# Minibinder design against a Rhodoferax response regulator

The target was a response regulator from an unclassified Rhodoferax, possibly a single domain of that protein.

Target sequence: MTLKVLIVDDSELIRASLASLLEPIQSIAVHTAATLAQALESVRRGLATLLILDVHLPDGNAIQSIRTLKQLAPGMQIAMFTNDVNEFNRKKSLGAGADWFFDKSTEFEDLLDVVRKQAALSSTIPT

Starting binder sequence: MKKKKKKVLTEFTLIKKDKNGNIYTMTFFAEVYRSGNDEDYKKSFLRKLLKFQKKFEEYIKKLQ

Co-folded model of the target and the binder:
Amino acid sequence: MTLKVLIVDDSELIRASLASLLEPIQSIAVHTAATLAQALESVRRGLATLLILDVHLPDGNAIQSIRTLKQLAPGMQIAMFTNDVNEFNRKKSLGAGADWFFDKSTEFEDLLDVVRKQAALSSTIPT
Amino acid sequence: MKKKKKKVLTEFTLIKKDKNGNIYTMTFFAEVYRSGNDEDYKKSFLRKLLKFQKKFEEYIKKLQ
Repeated sequence: MTLKVLIVDDSELIRASLASLLEPIQSIAVHTAATLAQALESVRRGLATLLILDVHLPDGNAIQSIRTLKQLAPGMQIAMFTNDVNEFNRKKSLGAGADWFFDKSTEFEDLLDVVRKQAALSSTIPT
Repeated sequence: MKKKKKKVLTEFTLIKKDKNGNIYTMTFFAEVYRSGNDEDYKKSFLRKLLKFQKKFEEYIKKLQ
């Protein structure tokens, strides 16, 4: 089974760079969205089993949409990936149903480890 | 530039649109070395990009 990763970030360069780093992982499919509206549509279409979600998007604060995203796809995991790291955002995100909360500047390798682990769990050949 | 191997001067142009429709742009330059496998290069590139994005967003925050 293929892990479907949806990268949601308003920066084309970050979407492209992160996608380039993830795409070689075995048993993964990578999609991107630039806005919260695009992310909601992609999730509604079943394009994500793991959502990498920035907090600040052109059309709103994604924390406020976490519950809706989980309702659209109850088994989907959400990894917040943001520069806006503070205790309030972390508590709100995790309380709304996010599975992880990562600081872009210091924890991007932890995010990569999560993606690799989830892809391996979805695969029949994990090495 | 006298090396024949992967030393890439890289332009990072970051664009951010706020809720009011204002558009912010900032360009950073850095050399990205390819001294390991492609994964090491891609991680080094992304690490610098994320550092620059953080600086960019901090700058935008000061303007607000």

All structures and effects described here came from computation, and none was measured in an experiment.

## 1. Binder positions 12 and 39

Changing phenylalanine 12 to methionine and glutamate 39 to leucine was predicted to be harmless, with no real gain, so the starting design remained the parent. On the binder's first strand, Met12 grazed target Leu13 just as Phe12 had. On its helix, Leu39 gave up a salt bridge to target Arg116 and only brushed that residue and Leu21. The bridge therefore appeared dispensable.

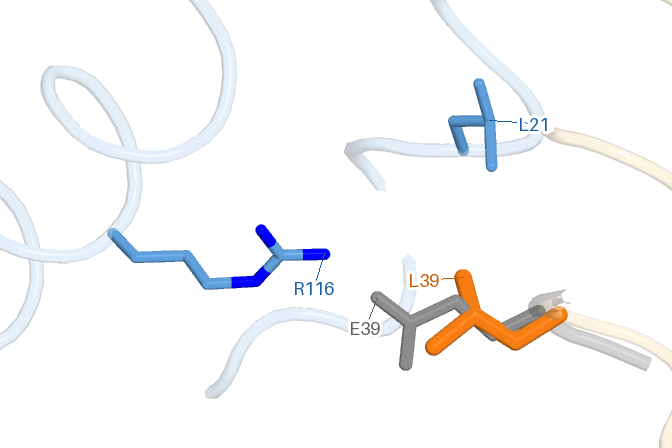
Glutamate 39 to leucine near target Leu21 and Arg116, with the old side chain in gray, the new one in orange and target residues in blue. Each close-up shows one of several predicted models, with close polar atoms joined by dashes; some don't hold up in repeat predictions, and the text doesn't count them.

## 2. Binder positions 31 and 60

Glutamate 31 to aspartate, together with isoleucine 60 to valine, was predicted to be helpful, and this candidate became the parent. Both changes shortened a side chain while keeping its character, one on the second strand and one on the helix. Neither position held a steady contact with the target before or after, so the contacts did not explain the gain.

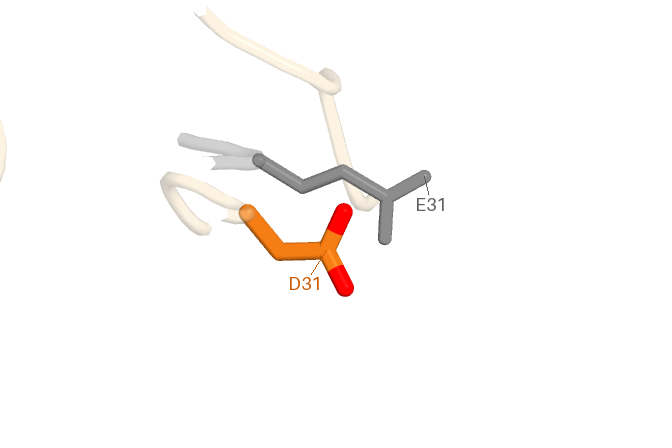
Glutamate 31 to aspartate, with no target residue near enough to draw.

## 3. Binder positions 14, 39, 47 and 49

This candidate combined leucine 14 to glutamine, glutamate 39 to leucine, arginine 47 to tyrosine and leucine 49 to phenylalanine, and was predicted to be very harmful. Its placement on the target was uncertain. In the parent, binder Arg47 lay against target Phe108 and paired with Glu109, while binder Leu49 covered target Leu13 and Ile14. Losing that charge or crowding that hydrophobic patch could have mattered, as could making the binder's strand residue 14 polar.

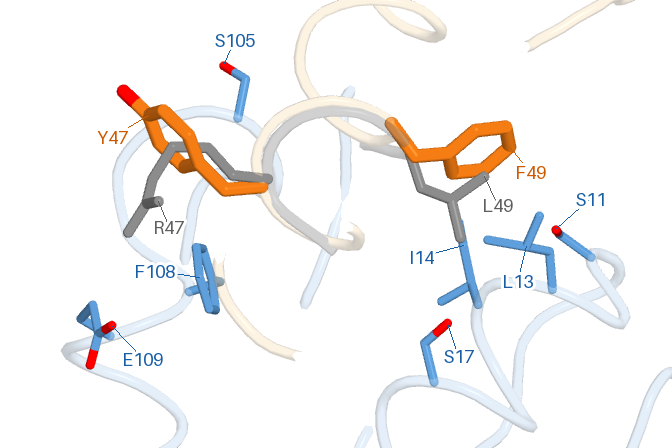
Leucine 49 to phenylalanine and arginine 47 to tyrosine, with target residues including Leu13, Ile14, Phe108 and Glu109.

## 4. Binder positions 39, 42 and 45

The prediction for glutamate 39 to tryptophan, lysine 42 to tyrosine and phenylalanine 45 to lysine was harmful. Binder Trp39 traded the salt bridge for packing against target Leu21, Leu112 and Arg116, plus a hydrogen bond to the Leu21 backbone. However, binder Tyr42 lost the lysine's hydrogen bonds to target Ser20, and binder Lys45 let go of target Leu13 and Ser17. Binder Gln53 also lost its bond to target Asn83. These losses probably outweighed the tryptophan's added coverage.

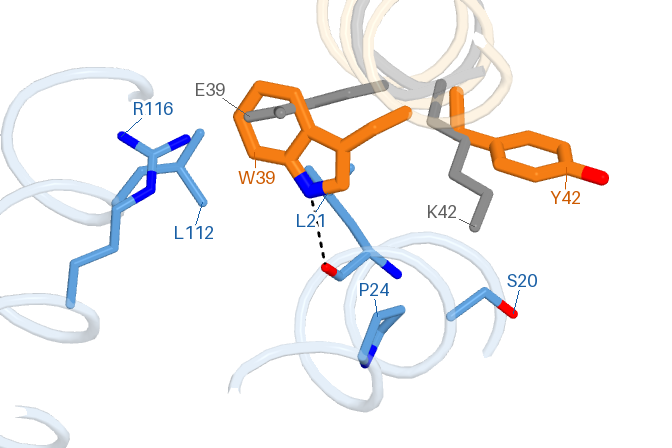
Glutamate 39 to tryptophan and lysine 42 to tyrosine beside target Ser20, Leu21, Leu112 and Arg116.

## 5. Binder positions 7, 39, 45 and 53

Lysine 7 to leucine, glutamate 39 to tyrosine, phenylalanine 45 to tyrosine and glutamine 53 to asparagine were together predicted to be helpful, giving a new parent. Binder Tyr39 rested on target Leu21 instead of pairing with Arg116, and binder Tyr45 kept target Ser17 but left Leu13. The shorter Asn53 still reached target Ile14 and hydrogen bonded to Asn83, though no longer to Lys104. Binder Leu7 stayed off the interface.

Binder Lys43 also gained a salt bridge to target Glu109 and escaped the like charge of Arg116, while binder Lys42 lost its bond to the target's Ser20 backbone. Better charge pairing and the new aromatic packing may have contributed, but no single change could be credited.

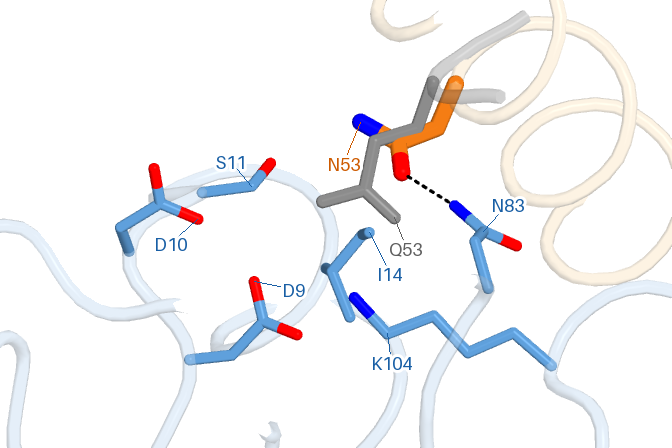
Glutamine 53 to asparagine among target residues including Ile14, Asn83 and Lys104.

## 6. Binder positions 14, 46 and 47

A candidate carrying leucine 14 to asparagine, leucine 46 to isoleucine and arginine 47 to tyrosine was predicted to be severely harmful, and yielded no reliable binding arrangement. Binder Leu46 had sat against target Leu18, Leu21 and Phe108, where isoleucine's branching near the backbone might fit differently. As in candidate 3, the binder also lost its charged partner for target Glu109 and the hydrophobic side chain at position 14.

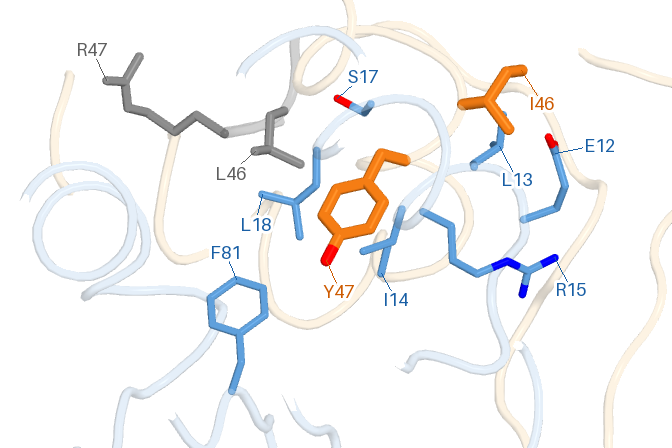
Leucine 46 to isoleucine and arginine 47 to tyrosine, overlaid on the parent's pose, with target residues including Ile14, Ser17, Leu18 and Phe81.

## 7. Binder positions 14, 16, 47 and 57

Changing leucine 14 to tyrosine, lysine 16 to arginine, arginine 47 to methionine and glutamate 57 to serine was predicted to be strongly harmful. The complex could not be modelled with confidence. Binder Arg16 could in principle have kept the lysine's salt bridge to target Asp10, but Met47 had no charge to offer target Glu109. Binder Ser57 removed a charge close to target Asp10 and Asp54, while risking the hydrogen bond to Asn83.

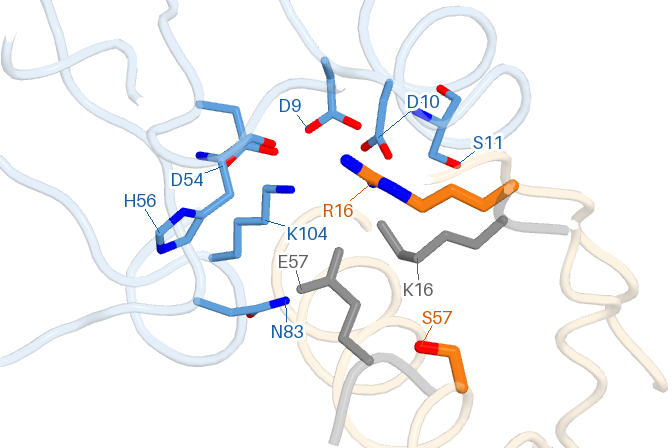
Lysine 16 to arginine and glutamate 57 to serine, superimposed on the parent's pose, near target Asp10, Asp54 and Asn83.

## 8. Binder positions 13 and 15

Threonine 13 to isoleucine with isoleucine 15 to threonine was predicted to be neutral, and the parent was kept. Binder residue 13 only skimmed target Leu13 in either form, and binder residue 15 had no lasting contact. Both amino acids are branched in a way that suits strands, which may have made the exchange easy to accommodate.

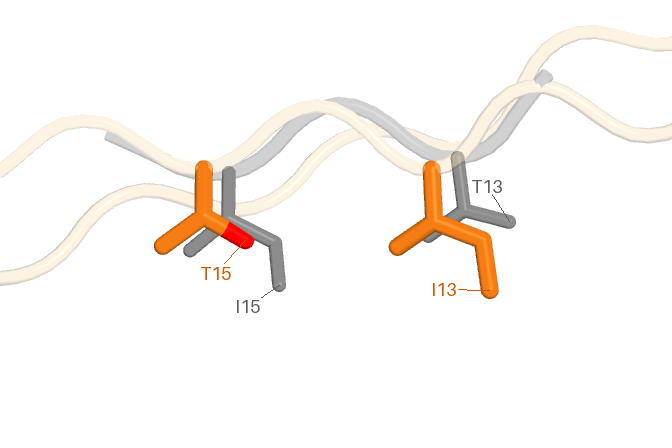
Threonine 13 to isoleucine and isoleucine 15 to threonine, with no target residue close enough to show.

## 9. Binder positions 13 and 59

Paired with tyrosine 59 to tryptophan, threonine 13 to isoleucine was predicted to be harmless but no improvement, leaving the parent in place. Binder Ile13 again grazed target Leu13, and the larger ring at helix position 59 found no steady partner on the target. Extra hydrophobic bulk at these peripheral sites apparently added little.

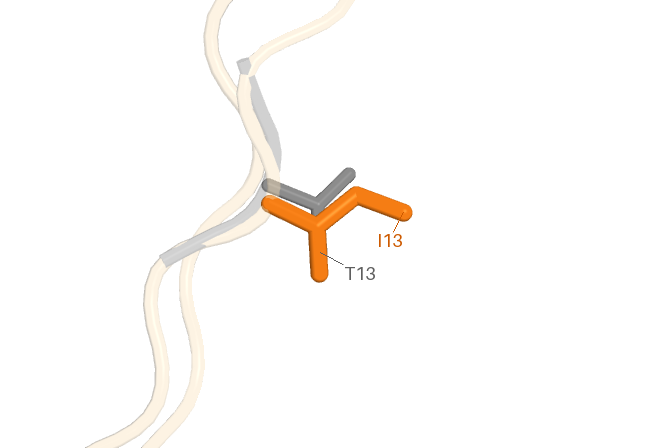
Threonine 13 to isoleucine, with no target residue within drawing range.

## 10. Binder positions 5, 43 and 44

The combination of lysine 5 to proline, lysine 43 to isoleucine and serine 44 to alanine was predicted to be helpful and became the parent. Binder Ile43 settled against target Leu21 and Phe108, giving up the lysine's contacts with Glu109 and Leu112. Binder Lys42 regained its bond to the target's Ser20 backbone, although binder Leu46 lost touch with target Leu18.

A hydrophobic side chain plausibly suited this nonpolar patch, especially as binder Arg47 still paired with target Glu109. Pro5 and Ala44 made no steady target contact, but might have stiffened the binder's loop and stabilized its helix, respectively.

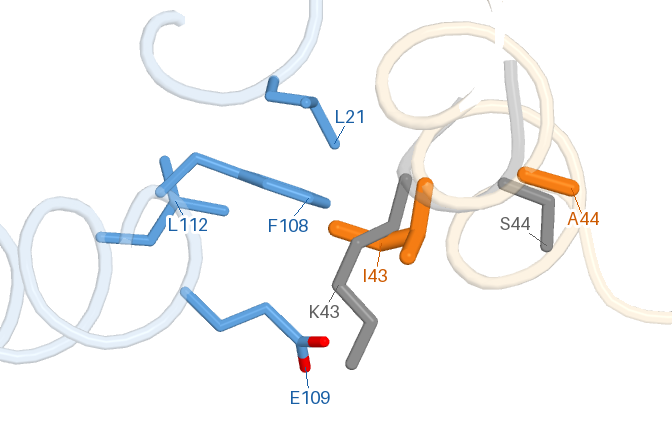
Lysine 43 to isoleucine and serine 44 to alanine beside target Leu21, Phe108, Glu109 and Leu112.

## 11. Binder positions 42, 46 and 47

Lysine 42 to histidine, leucine 46 to tyrosine and arginine 47 to lysine were jointly predicted to be harmful. Binder Tyr46 spread onto target Ile14, Ser17 and Leu18 and hydrogen bonded to the Ile14 backbone. Meanwhile, binder Tyr45 came off target Ser17 and binder Leu50 off Ile14, suggesting that the ring displaced its neighbors. His42 lost the hydrogen bonds to target Ser20, and Lys47 kept the bridge to target Glu109 without the arginine's packing against Phe108.

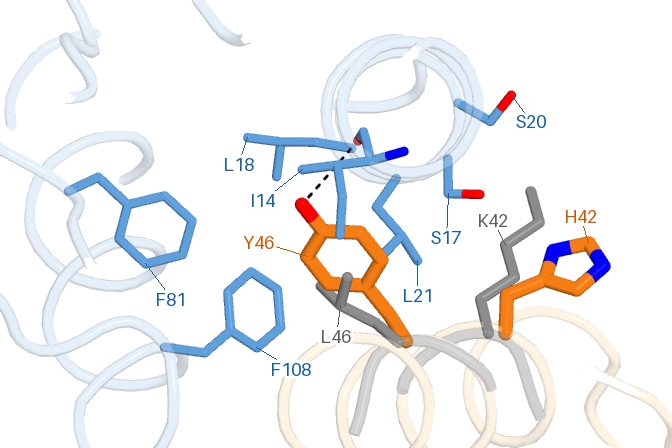
Leucine 46 to tyrosine and lysine 42 to histidine, with target Ile14, Ser17, Leu18, Ser20, Leu21 and Phe108.

## 12. Binder positions 14 and 49

Changing leucine 14 to isoleucine and leucine 49 to isoleucine was predicted to be very harmful. Binder Ile49 still met target Leu13 and Ile14, and the binder's own Ile14 still brushed target Leu13, though no longer Ser11. Binder Tyr45 left target Ser17, while binder Phe12 and Leu46 gained packing. These modest shifts did not explain so large a drop. Side-chain shape may have mattered, including within the binder's fold.

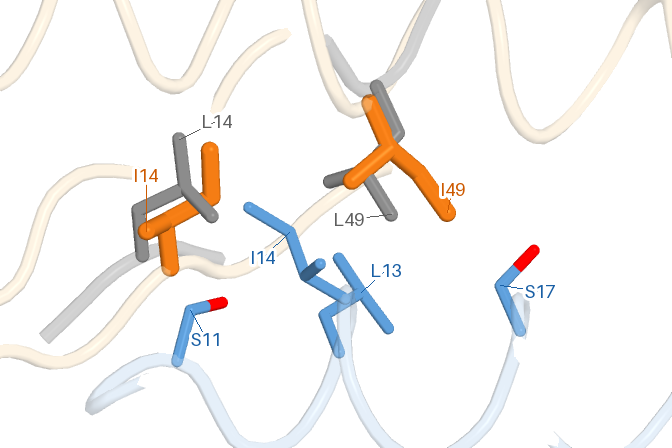
Leucine 49 to isoleucine and leucine 14 to isoleucine near target Ser11, Leu13, Ile14 and Ser17.

## 13. Binder positions 16, 45 and 54

With lysine 16 to arginine, tyrosine 45 to phenylalanine and lysine 54 to arginine, the predicted effect was harmful. Binder Arg16 preserved the bridge to target Asp10, and binder Arg54 added a salt bridge to target Asp103 and a hydrogen bond to Ser105. Binder Phe45 shifted from target Ser17 to Leu13, and Lys42 lost its bond to the target's Ser20 backbone. The new polar contacts may not have made up for a looser fit along that target helix.

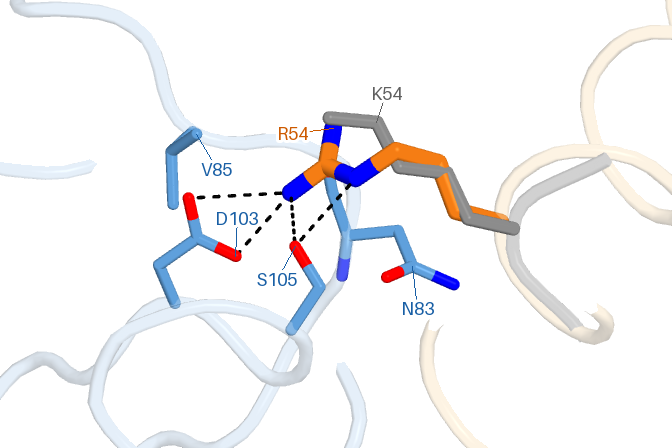
Lysine 54 to arginine with target Asn83, Val85, Asp103 and Ser105.

## 14. Binder positions 12, 14, 16 and 46

This candidate changed phenylalanine 12 to leucine, leucine 14 to phenylalanine, lysine 16 to serine and leucine 46 to isoleucine, and was predicted to be harmful. Binder Leu12 sat more firmly on target Leu13, Phe14 stayed marginal, and Ile46 added contact with target Ser17 and Leu18. The short, uncharged Ser16 could not keep the salt bridge to target Asp10, and binder Arg47 slipped off target Phe108. Either loss could have offset the added packing.

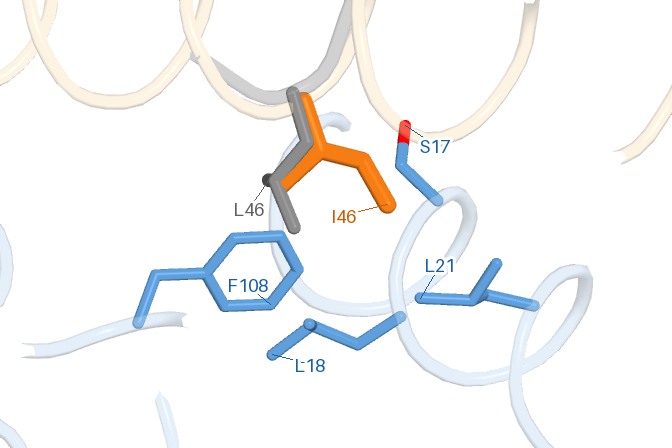
Leucine 46 to isoleucine against target Ser17, Leu18, Leu21 and Phe108.

## 15. Binder positions 13, 17 and 49

Threonine 13 to aspartate, lysine 17 to arginine and leucine 49 to phenylalanine were predicted to be severely harmful as a set. The two strand positions lost their faint contacts with target Leu13 and Pro58, respectively. Binder Phe49 still covered target Leu13 and Ile14, but its bulk may have shifted the helix: Tyr45 moved from target Ser17 to Leu13, Leu46 from target Leu21 to Ser17, and Lys42 released the target's Ser20 backbone.

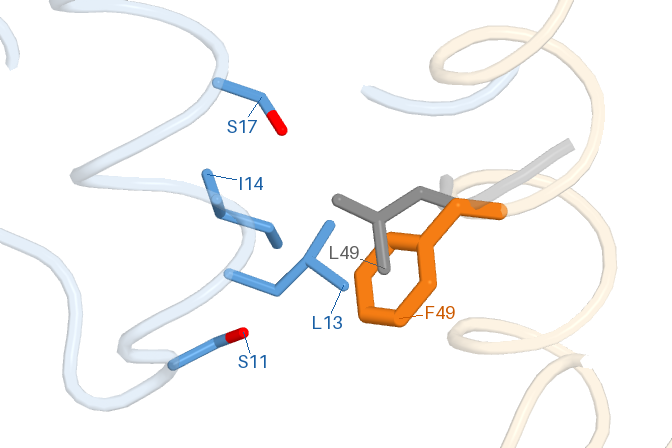
Leucine 49 to phenylalanine beside target Ser11, Leu13, Ile14 and Ser17.

## 16. Binder positions 45, 46 and 53

The prediction for tyrosine 45 to proline, leucine 46 to phenylalanine and asparagine 53 to histidine was strongly harmful. Binder Pro45 lost target Ser17 and, lacking a backbone amide hydrogen, probably disturbed the helix. Binder Phe46 spread much as Tyr46 had in candidate 11. Once again binder Arg47 left target Phe108 and binder Leu50 left target Ile14, consistent with crowding. His53 retained the asparagine's contacts.

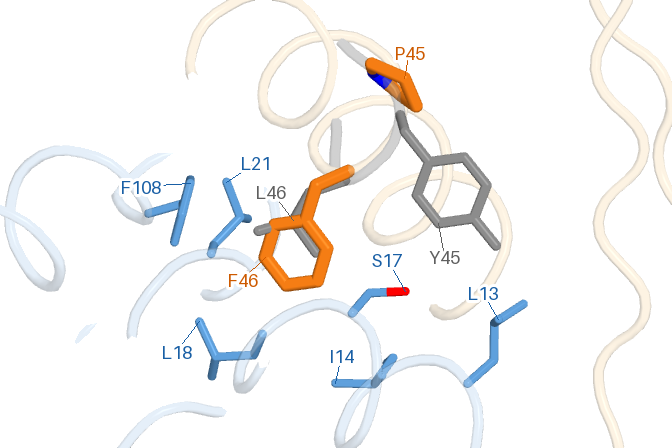
Leucine 46 to phenylalanine and tyrosine 45 to proline, with target Leu13, Ile14, Ser17, Leu18, Leu21 and Phe108.

## 17. Binder positions 16, 39, 42 and 49

Combining lysine 16 to methionine, tyrosine 39 to phenylalanine, lysine 42 to aspartate and leucine 49 to methionine was predicted to be very harmful, with no trustworthy placement on the target. Binder Met16 could not form a salt bridge with target Asp10, and Phe39 lacked the hydroxyl of Tyr39, which in this parent hydrogen bonded to target Arg116. Binder Asp42 was probably too short to reach target Ser20, while Met49 altered the shape facing target Leu13 and Ile14.

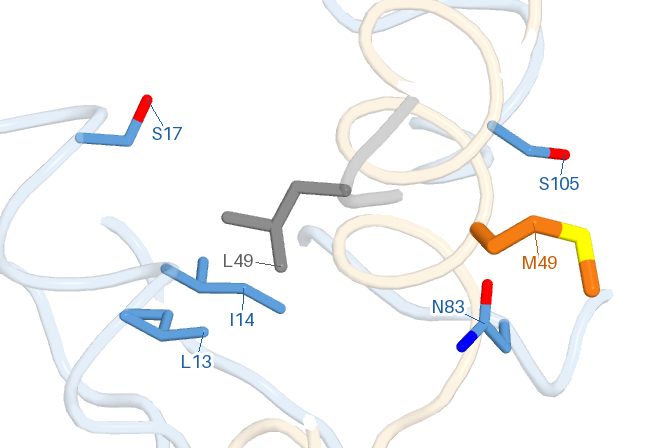
Leucine 49 to methionine, placed on the parent's pose, near target Leu13, Ile14 and Ser17.

## 18. Binder positions 46, 47 and 50

Leucine 46 to phenylalanine, arginine 47 to glutamate and leucine 50 to phenylalanine were together predicted to be highly harmful, and the binding geometry was left uncertain. Binder Leu50 had nestled among target Ile14, Phe81, Lys104 and Phe108, so rings there and at position 46 may have overfilled the site. Binder Glu47 would also have faced target Glu109 with a like charge.

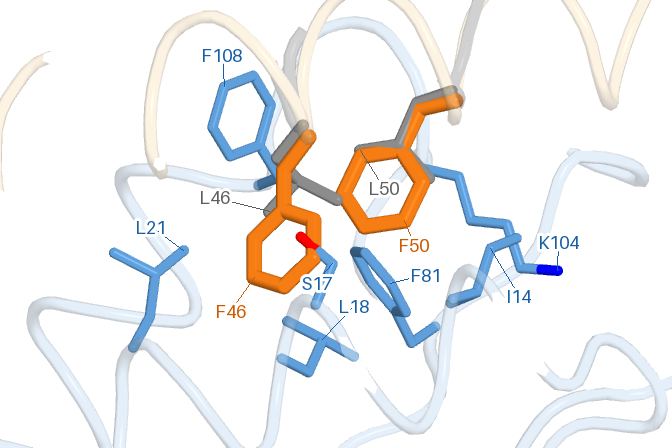
Leucine 50 to phenylalanine and leucine 46 to phenylalanine, overlaid on the parent's pose, with target Ile14, Leu21, Phe81, Lys104 and Phe108.

## 19. Binder positions 16, 42 and 45

Changing lysine 16 to alanine, lysine 42 to tyrosine and tyrosine 45 to tryptophan was predicted to be severely harmful. No dependable model of the complex emerged. The changes removed the binder lysines that had bonded to target Asp10 and Ser20, and enlarged the ring over target Ser17. Lost polar anchors and added bulk were both plausible causes.

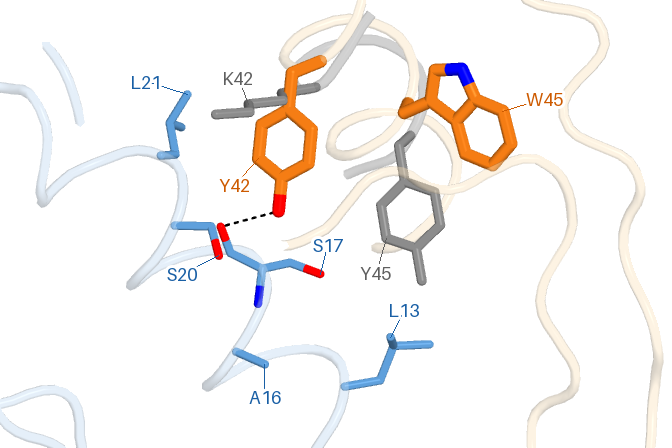
Lysine 42 to tyrosine and tyrosine 45 to tryptophan, superimposed on the parent's pose, near target Ser17, Ser20 and Leu21.

## The resulting design

Candidate 10 was the best overall, carrying its own changes and those of candidates 2 and 5. It was predicted to be far better than the starting design, and its interface was modelled with confidence.

Final binder sequence: MKKKPKLVLTEFTLIKKDKNGNIYTMTFFADVYRSGNDYDYKIAYLRKLLKFNKKFEEYVKKLQ

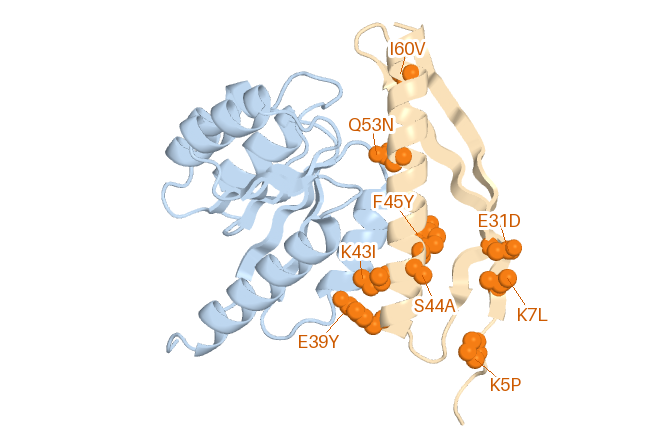
The final complex, with the target in pale blue, the binder in pale orange and side chains that differ from the starting design as orange spheres.

## What the predictions favored

Because the changes came in groups, these preferences were inferences. The predictions favored a binder helix presenting medium-sized aliphatic side chains to the target's hydrophobic surface. Binder Ile43 and Leu46 covered target Leu21 and Phe108, Leu49 covered target Leu13 and Ile14, and Leu50 lay among target Ile14, Phe81, Lys104 and Phe108. Rings were favored at the edge, with binder Tyr39 on target Leu21 and Arg116 and binder Tyr45 on target Ser17.

Around this core, the predictions favored long, positively charged side chains: binder Lys16 for target Asp10, Lys42 for target Ser20, and Arg47 for target Glu109 and Phe108. Binder Asn53 and Glu57 supplied hydrogen bonds to target Asn83, and binder Lys54 rested against it.

The changes to avoid were rings or isoleucine at binder positions 46 and 49, and probably a ring at 50, proline within the helix and loss of charge at 16, 42 or 47. Every candidate that replaced binder Leu14 was also predicted to be harmful, despite that residue's faint target contact. Added contacts did not make a design better when the established ones around them were lost.